Substitutions in a minibinder designed against a transposase

Target sequence (transposase): MRKARFTEHQIIAVIKSVEGGRTVKDVCREAGISEATYYNWKSRYGGMEASDIKKIKDLEDENRRLKQMFADLSLENRALKDVIEKSFKTSL

Starting binder sequence: MSSWEIYKFFYEFALAIAREAREALENHPDLPPDARRLVEFMIRRLDRRQRILRREIRRNARRQ

Co-folded model of the target and the binder:
């Protein structure tokens, strides 16, 4: 089955090769990508270092965990409120 | 809002829910058995979340 063809490290390496003086045409040919793909990568990842990739992935993972935790706590709070209200409604 | 402040908010949210759940058990001994088990399960799960959140708060404070 299909997994990502290129890692972010490989993408940054392609961009850095061009920045280091190689032609876009040559680098794309060697990597097996279109020049359109290269320019999409440069737009998305340009100016980044390999160390920045880890930071971004860590932030994305943390964001996902925080969103999940908020959803879980909100659902637990609502479930508790429902139990309390249904069980204790007769306390008029 | 920083990551530390977000974890602190979630920690206090979990504490408040657990406090309310414990009060419900204490104030309503006539809860149906299934409702009592659900609330007790929720308390255990919230206590685990509080421990995880304390660890994350401590970890993020050190990254300053």

All structures and changes in binding described here were predicted by computation, and none was checked by measurement.

Round 1. The binder substitutions p.Ile17Val + p.Ala21Gln lowered predicted affinity, so the starting design remained the running best. Both positions lay in the binder's first helix, where Ile17 had rested against target Leu73 and Asn77, and Ala21 against Leu80. The variant could not be placed reliably. Valine may have reached less far and polar glutamine may have crowded Leu80, but their effects were not separated.

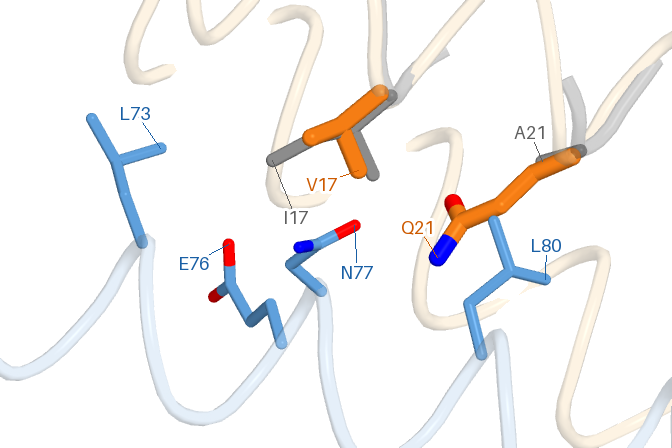
The p.Ile17Val + p.Ala21Gln variant overlaid on the earlier pose, with old side chains in gray, new ones in orange, and target Leu73, Glu76, Asn77 and Leu80 in blue. Only one of the repeated predictions is pictured each time, with dashes for its possible hydrogen bonds; only those that persist from model to model count as bonds in the text.

Round 2. The calculation disfavored p.Leu31Phe + p.Val39Ser, and the pair was dropped. Leu31, in the binder's loop, had only grazed target Ser87, while Val39, in the second helix, had packed against target Leu80. No dependable binding geometry emerged. Serine plausibly made a poor partner for the nonpolar leucine, although the larger loop residue could also have contributed.

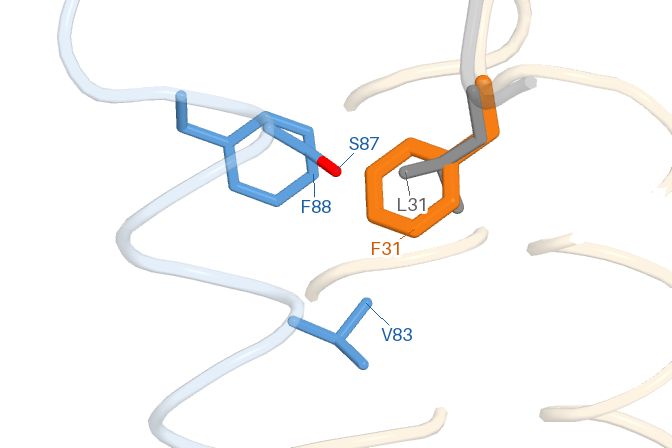
The p.Leu31Phe substitution overlaid on the earlier pose, beside target Val83, Ser87 and Phe88.

Round 3. With p.Tyr7Trp, predicted binding was much stronger, and the variant became the running best. In the first helix, Tyr7 had hydrogen-bonded to target Glu62 and lain against Glu62 and Leu66. Tryptophan kept these interactions and also reached target Arg65 and Met69, suggesting that its broader ring covered more surface while still supplying a hydrogen-bond donor. Elsewhere, binder Arg49 gained packing with target Glu76, and binder Glu56 formed a salt bridge with Arg65, though it also approached the like-charged Glu62.

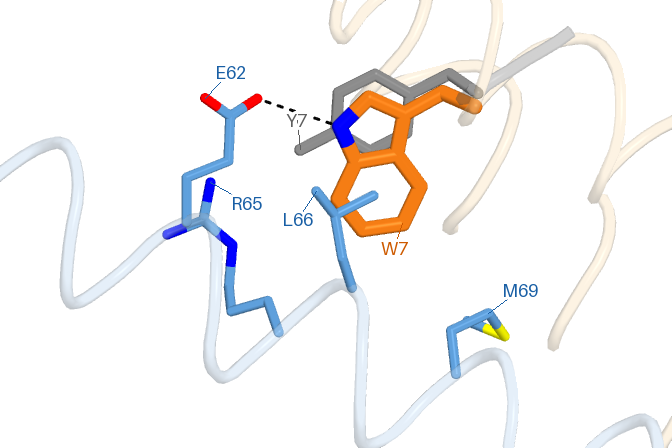
The p.Tyr7Trp substitution with target Glu62, Arg65, Leu66 and Met69.

Round 4. Predicted affinity was about the same after p.Glu20Gln, which was not retained. Glu20, in the first helix, had contacted target Leu80 and formed a salt bridge with Lys81. The neutral glutamine only brushed target Asn77 and Leu80. The ion pair therefore seemed to contribute little on balance, as is common when water competes for charged groups.

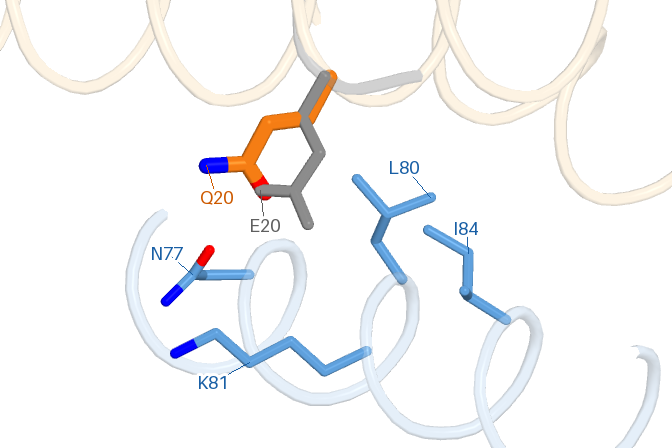
The p.Glu20Gln substitution with target Asn77, Leu80, Lys81 and Ile84.

Round 5. The substitution p.Ile17Leu left predicted binding essentially unchanged, and Ile17 stayed. Leucine maintained the contact with target Asn77 but exchanged Leu73 for Leu80. Binder Leu38 and Met42 also lost their packing against target Val83 and Glu76, respectively. A nonpolar side chain of the same size apparently served equally well despite its different branching.

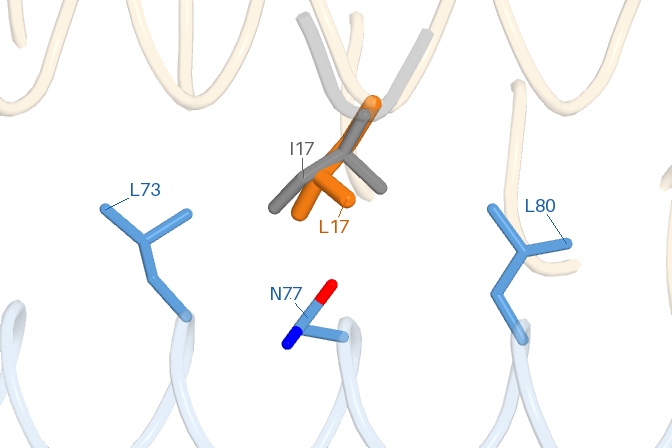
The p.Ile17Leu substitution beside target Leu73, Asn77 and Leu80.

Round 6. The calculation neither favored nor disfavored p.Leu38Phe + p.Met42Glu, so the running best stood. In the second helix, Phe38 preserved leucine's contact with target Val83 and added Ala79. Glu42 gave up methionine's packing against target Glu76, Ala79 and Leu80 and put a negative charge near Glu76, against which binder Arg45 now packed. Gains and losses may have cancelled, or both substitutions may have mattered little.

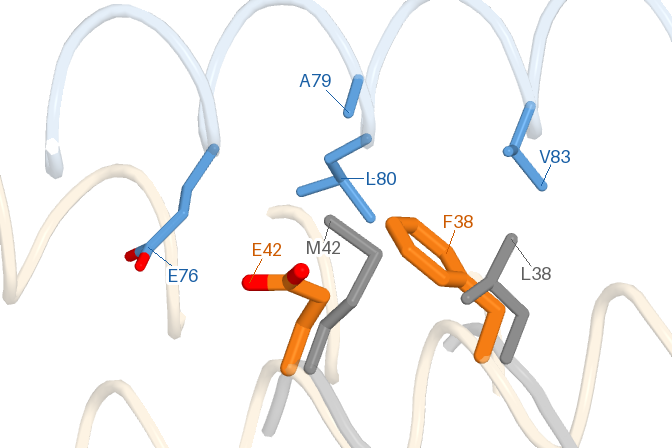
The p.Leu38Phe + p.Met42Glu substitutions with target Glu76, Ala79, Leu80 and Val83.

Round 7. Predicted affinity was far lower with p.Trp7Phe + p.Arg59Lys, and neither was kept. Trp7 had engaged target Glu62, Arg65, Leu66 and Met69, whereas Arg59, late in the second helix, had merely sat near the like-charged Arg65. The new complex was too uncertain to assign contacts. Because lysine conserved the charge, the likelier cause was the smaller phenylalanine ring, which cannot donate a hydrogen bond to Glu62, although neither substitution was tested alone.

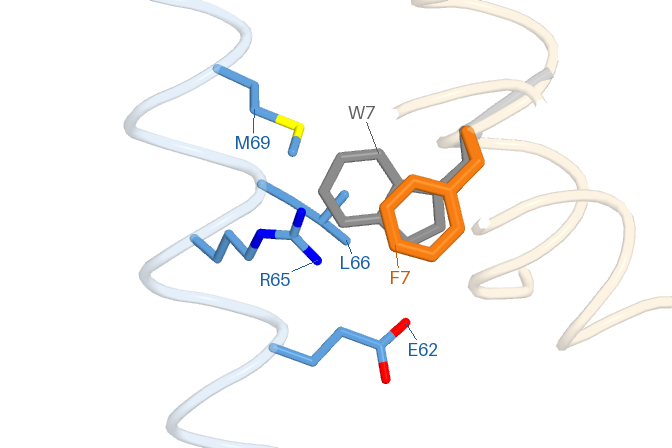
The p.Trp7Phe substitution with target Glu62, Arg65, Leu66 and Met69.

Round 8. The pair p.Ala35Ile + p.Leu46Tyr was strongly disfavored by the calculation and was discarded. Both second-helix residues had made only glancing contact, Ala35 with target Val83 and Ser87, and Leu46 with target Leu73 and Glu76. The variant had no reliable placement, leaving the cause unclear. Both replacements were bulkier, so there may have been less room than the light contacts suggested.

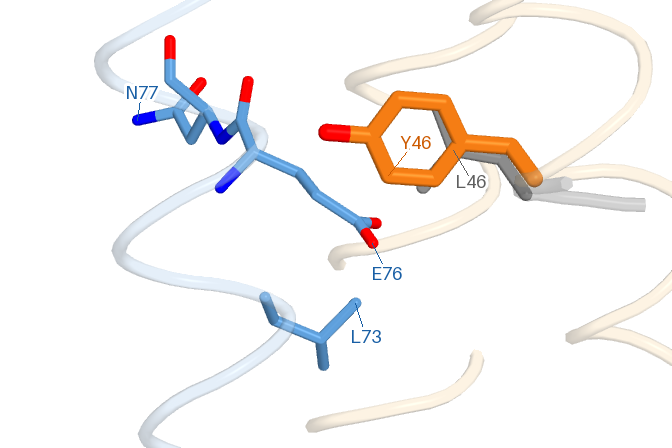
The p.Leu46Tyr substitution beside target Leu73, Glu76 and Asn77.

Round 9. Introducing p.Glu20Lys + p.Glu56Asp made predicted binding much weaker, and the running best was unchanged. Binder Glu20 and Glu56 had formed salt bridges with target Lys81 and Arg65, at opposite ends of the interface. Their replacements could not be positioned with confidence. Since neutralizing position 20 had been tolerated, losing that bridge seemed an insufficient explanation. Repulsion between the lysines, the shorter reach of aspartate, or both may have been responsible.

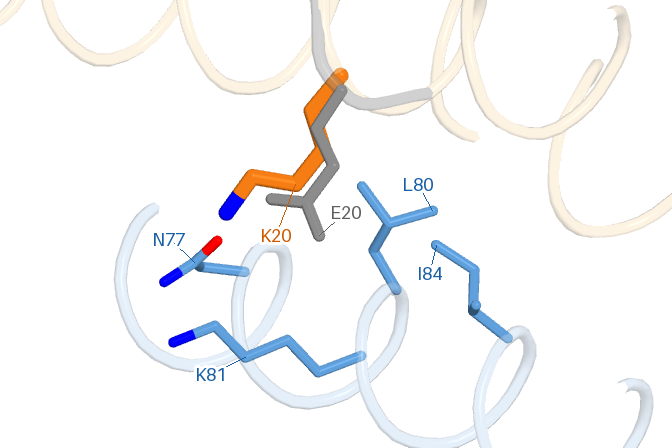
The p.Glu20Lys substitution with target Asn77, Leu80, Lys81 and Ile84.

Round 10. The variant p.Val39Asp + p.Asn60Arg had far lower predicted affinity and was set aside. Binder Val39 had contacted target Leu80, and Asn60, near the end of the second helix, had hydrogen-bonded to target Glu62. No trustworthy arrangement was obtained. A charge beside Leu80 would probably be costly, in keeping with the serine variant in round 2, but both rounds included a second substitution.

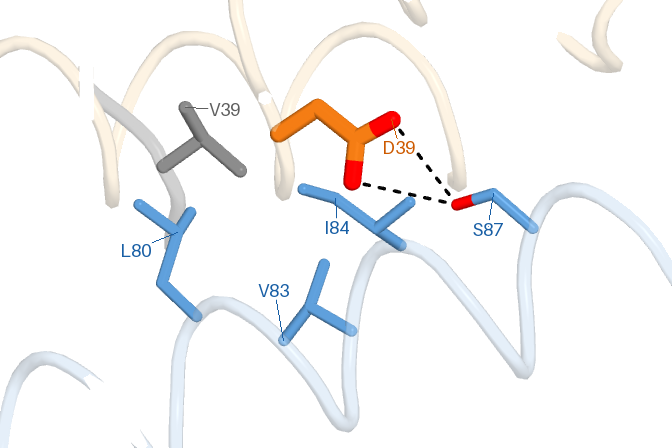
The p.Val39Asp substitution with target Leu80, Val83, Ile84 and Ser87.

Round 11. Predicted binding was weaker with p.Phe10Trp, which was not carried forward. From the first helix, Phe10 had fitted against a nonpolar patch formed by target Leu66, Met69, Phe70 and Leu73. Tryptophan kept only Phe70 and Leu73, although binder Ala14 and Arg49 both gained contact with Leu73. The larger ring may have matched the shape of this patch less well.

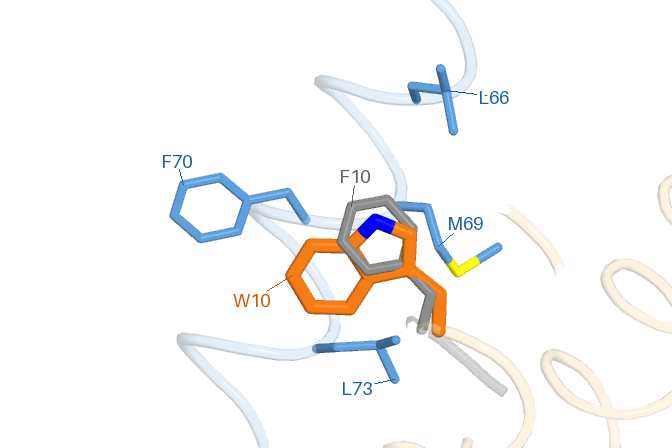
The p.Phe10Trp substitution beside target Leu66, Met69, Phe70 and Leu73.

Round 12. The calculation favored p.Phe10Leu + p.Leu38Glu, and both joined Trp7 in the running best. Leu10 lost target Leu66 but retained Met69, Phe70 and Leu73, while Glu38 touched target Val83 as leucine had. Binder Phe13 gained contact with target Ser74, and binder Ala14 with Leu73, whereas binder Met42 and Arg49 stopped packing against target Glu76. The smaller residue at position 10 may have let the first helix settle more comfortably, and glutamate may have suited the interface edge. Neither could be credited individually.

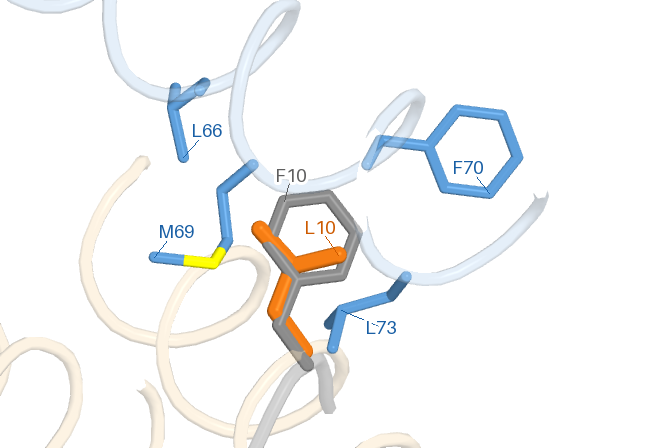
The p.Phe10Leu substitution beside target Leu66, Met69, Phe70 and Leu73.

Round 13. With p.Arg49Lys, predicted affinity hardly moved, and arginine was retained. Both side chains reached from the second helix to target Met69 and Asp72, but lysine shifted the salt bridge from Asp72 to Glu76. Binder Arg45 also gained packing against Glu76. Either positive residue appeared adequate opposite this acidic stretch of the target.

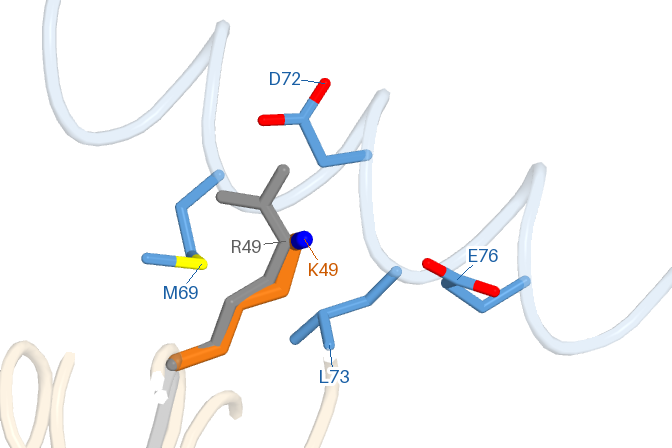
The p.Arg49Lys substitution with target Met69, Asp72, Leu73 and Glu76.

Round 14. The substitution p.Phe13Trp made no appreciable difference to predicted binding and was not adopted. In the first helix, Phe13 had covered target Leu73, Ser74 and Asn77. Tryptophan kept Leu73 and Ser74 and traded Asn77 for Phe70, so the larger ring seemed to relocate the packing without improving it.

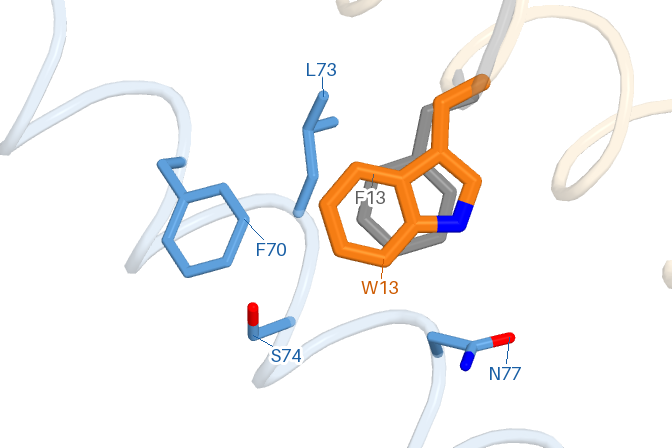
The p.Phe13Trp substitution with target Phe70, Leu73, Ser74 and Asn77.

Round 15. Combining p.Phe13Tyr + p.Ile17His gave lower predicted affinity, leaving the running best in place. Tyr13 contacted target Phe70 and Leu73 but no longer Ser74 or Asn77. His17 preserved isoleucine's contacts with target Leu73 and Asn77 and added a hydrogen bond to the Leu73 backbone. That bond may not have repaid the cost of removing water from two more polar side chains, though their separate effects were unknown.

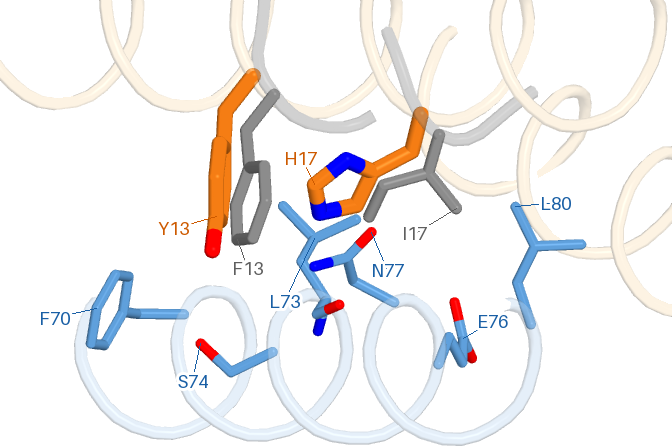
The p.Phe13Tyr + p.Ile17His substitutions with target Phe70, Leu73, Ser74, Glu76, Asn77 and Leu80.

Round 16. Predicted binding was far weaker after p.Leu53Trp, which was rejected. Leu53, in the second helix, had rested against target Met69, and tryptophan reached Leu73 as well. Binder Phe9 also gained contact with target Phe70. However, binder Trp7 lost its packing against target Glu62, and binder Arg49 its packing against Met69 and Asp72. The bulky ring probably made room for itself by disturbing neighboring interactions.

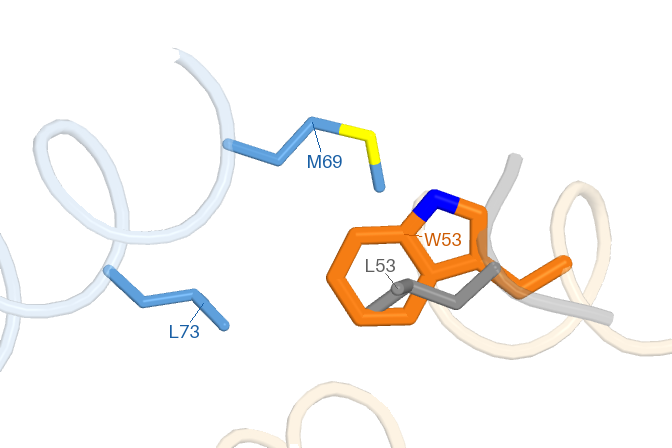
The p.Leu53Trp substitution beside target Met69 and Leu73.

The best design overall came from round 12 and carried p.Tyr7Trp + p.Phe10Leu + p.Leu38Glu. Its predicted affinity was much higher than that of the starting design, and its interface was modelled with moderate confidence.

Final binder sequence: MSSWEIWKFLYEFALAIAREAREALENHPDLPPDARREVEFMIRRLDRRQRILRREIRRNARRQ

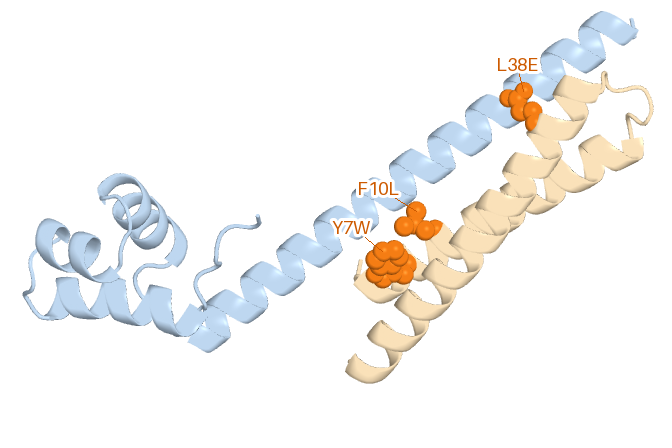
The whole final complex, with the target in pale blue, the binder in pale orange, and the side chains from p.Tyr7Trp + p.Phe10Leu + p.Leu38Glu as orange spheres.

The predictions favored a binder that covered the target's helical, largely nonpolar stripe from Leu66 to Ile84. The clearest preference was for tryptophan at binder position 7, combining broad packing with a hydrogen bond to target Glu62. Around target Met69, Phe70 and Leu73, the favored binder had leucine at 10 (tested only together with Glu38), phenylalanine or tryptophan at 13, isoleucine or leucine at 17, and leucine at 53. Small nonpolar residues at binder positions 21 and 39 faced target Leu80. Alongside the stripe, either arginine or lysine at binder 49 suited target Asp72 and Glu76, and binder Glu56 paired with target Arg65, while the salt bridge from position 20 appeared dispensable.

The calculation disfavored tryptophan at binder position 10 and especially at 53. Paired substitutions gave less certain grounds for avoiding phenylalanine at 7, polar residues at 21 and 39, greater polarity at 13 and 17, added bulk at 35 and 46, and lysine at 20 combined with aspartate at 56.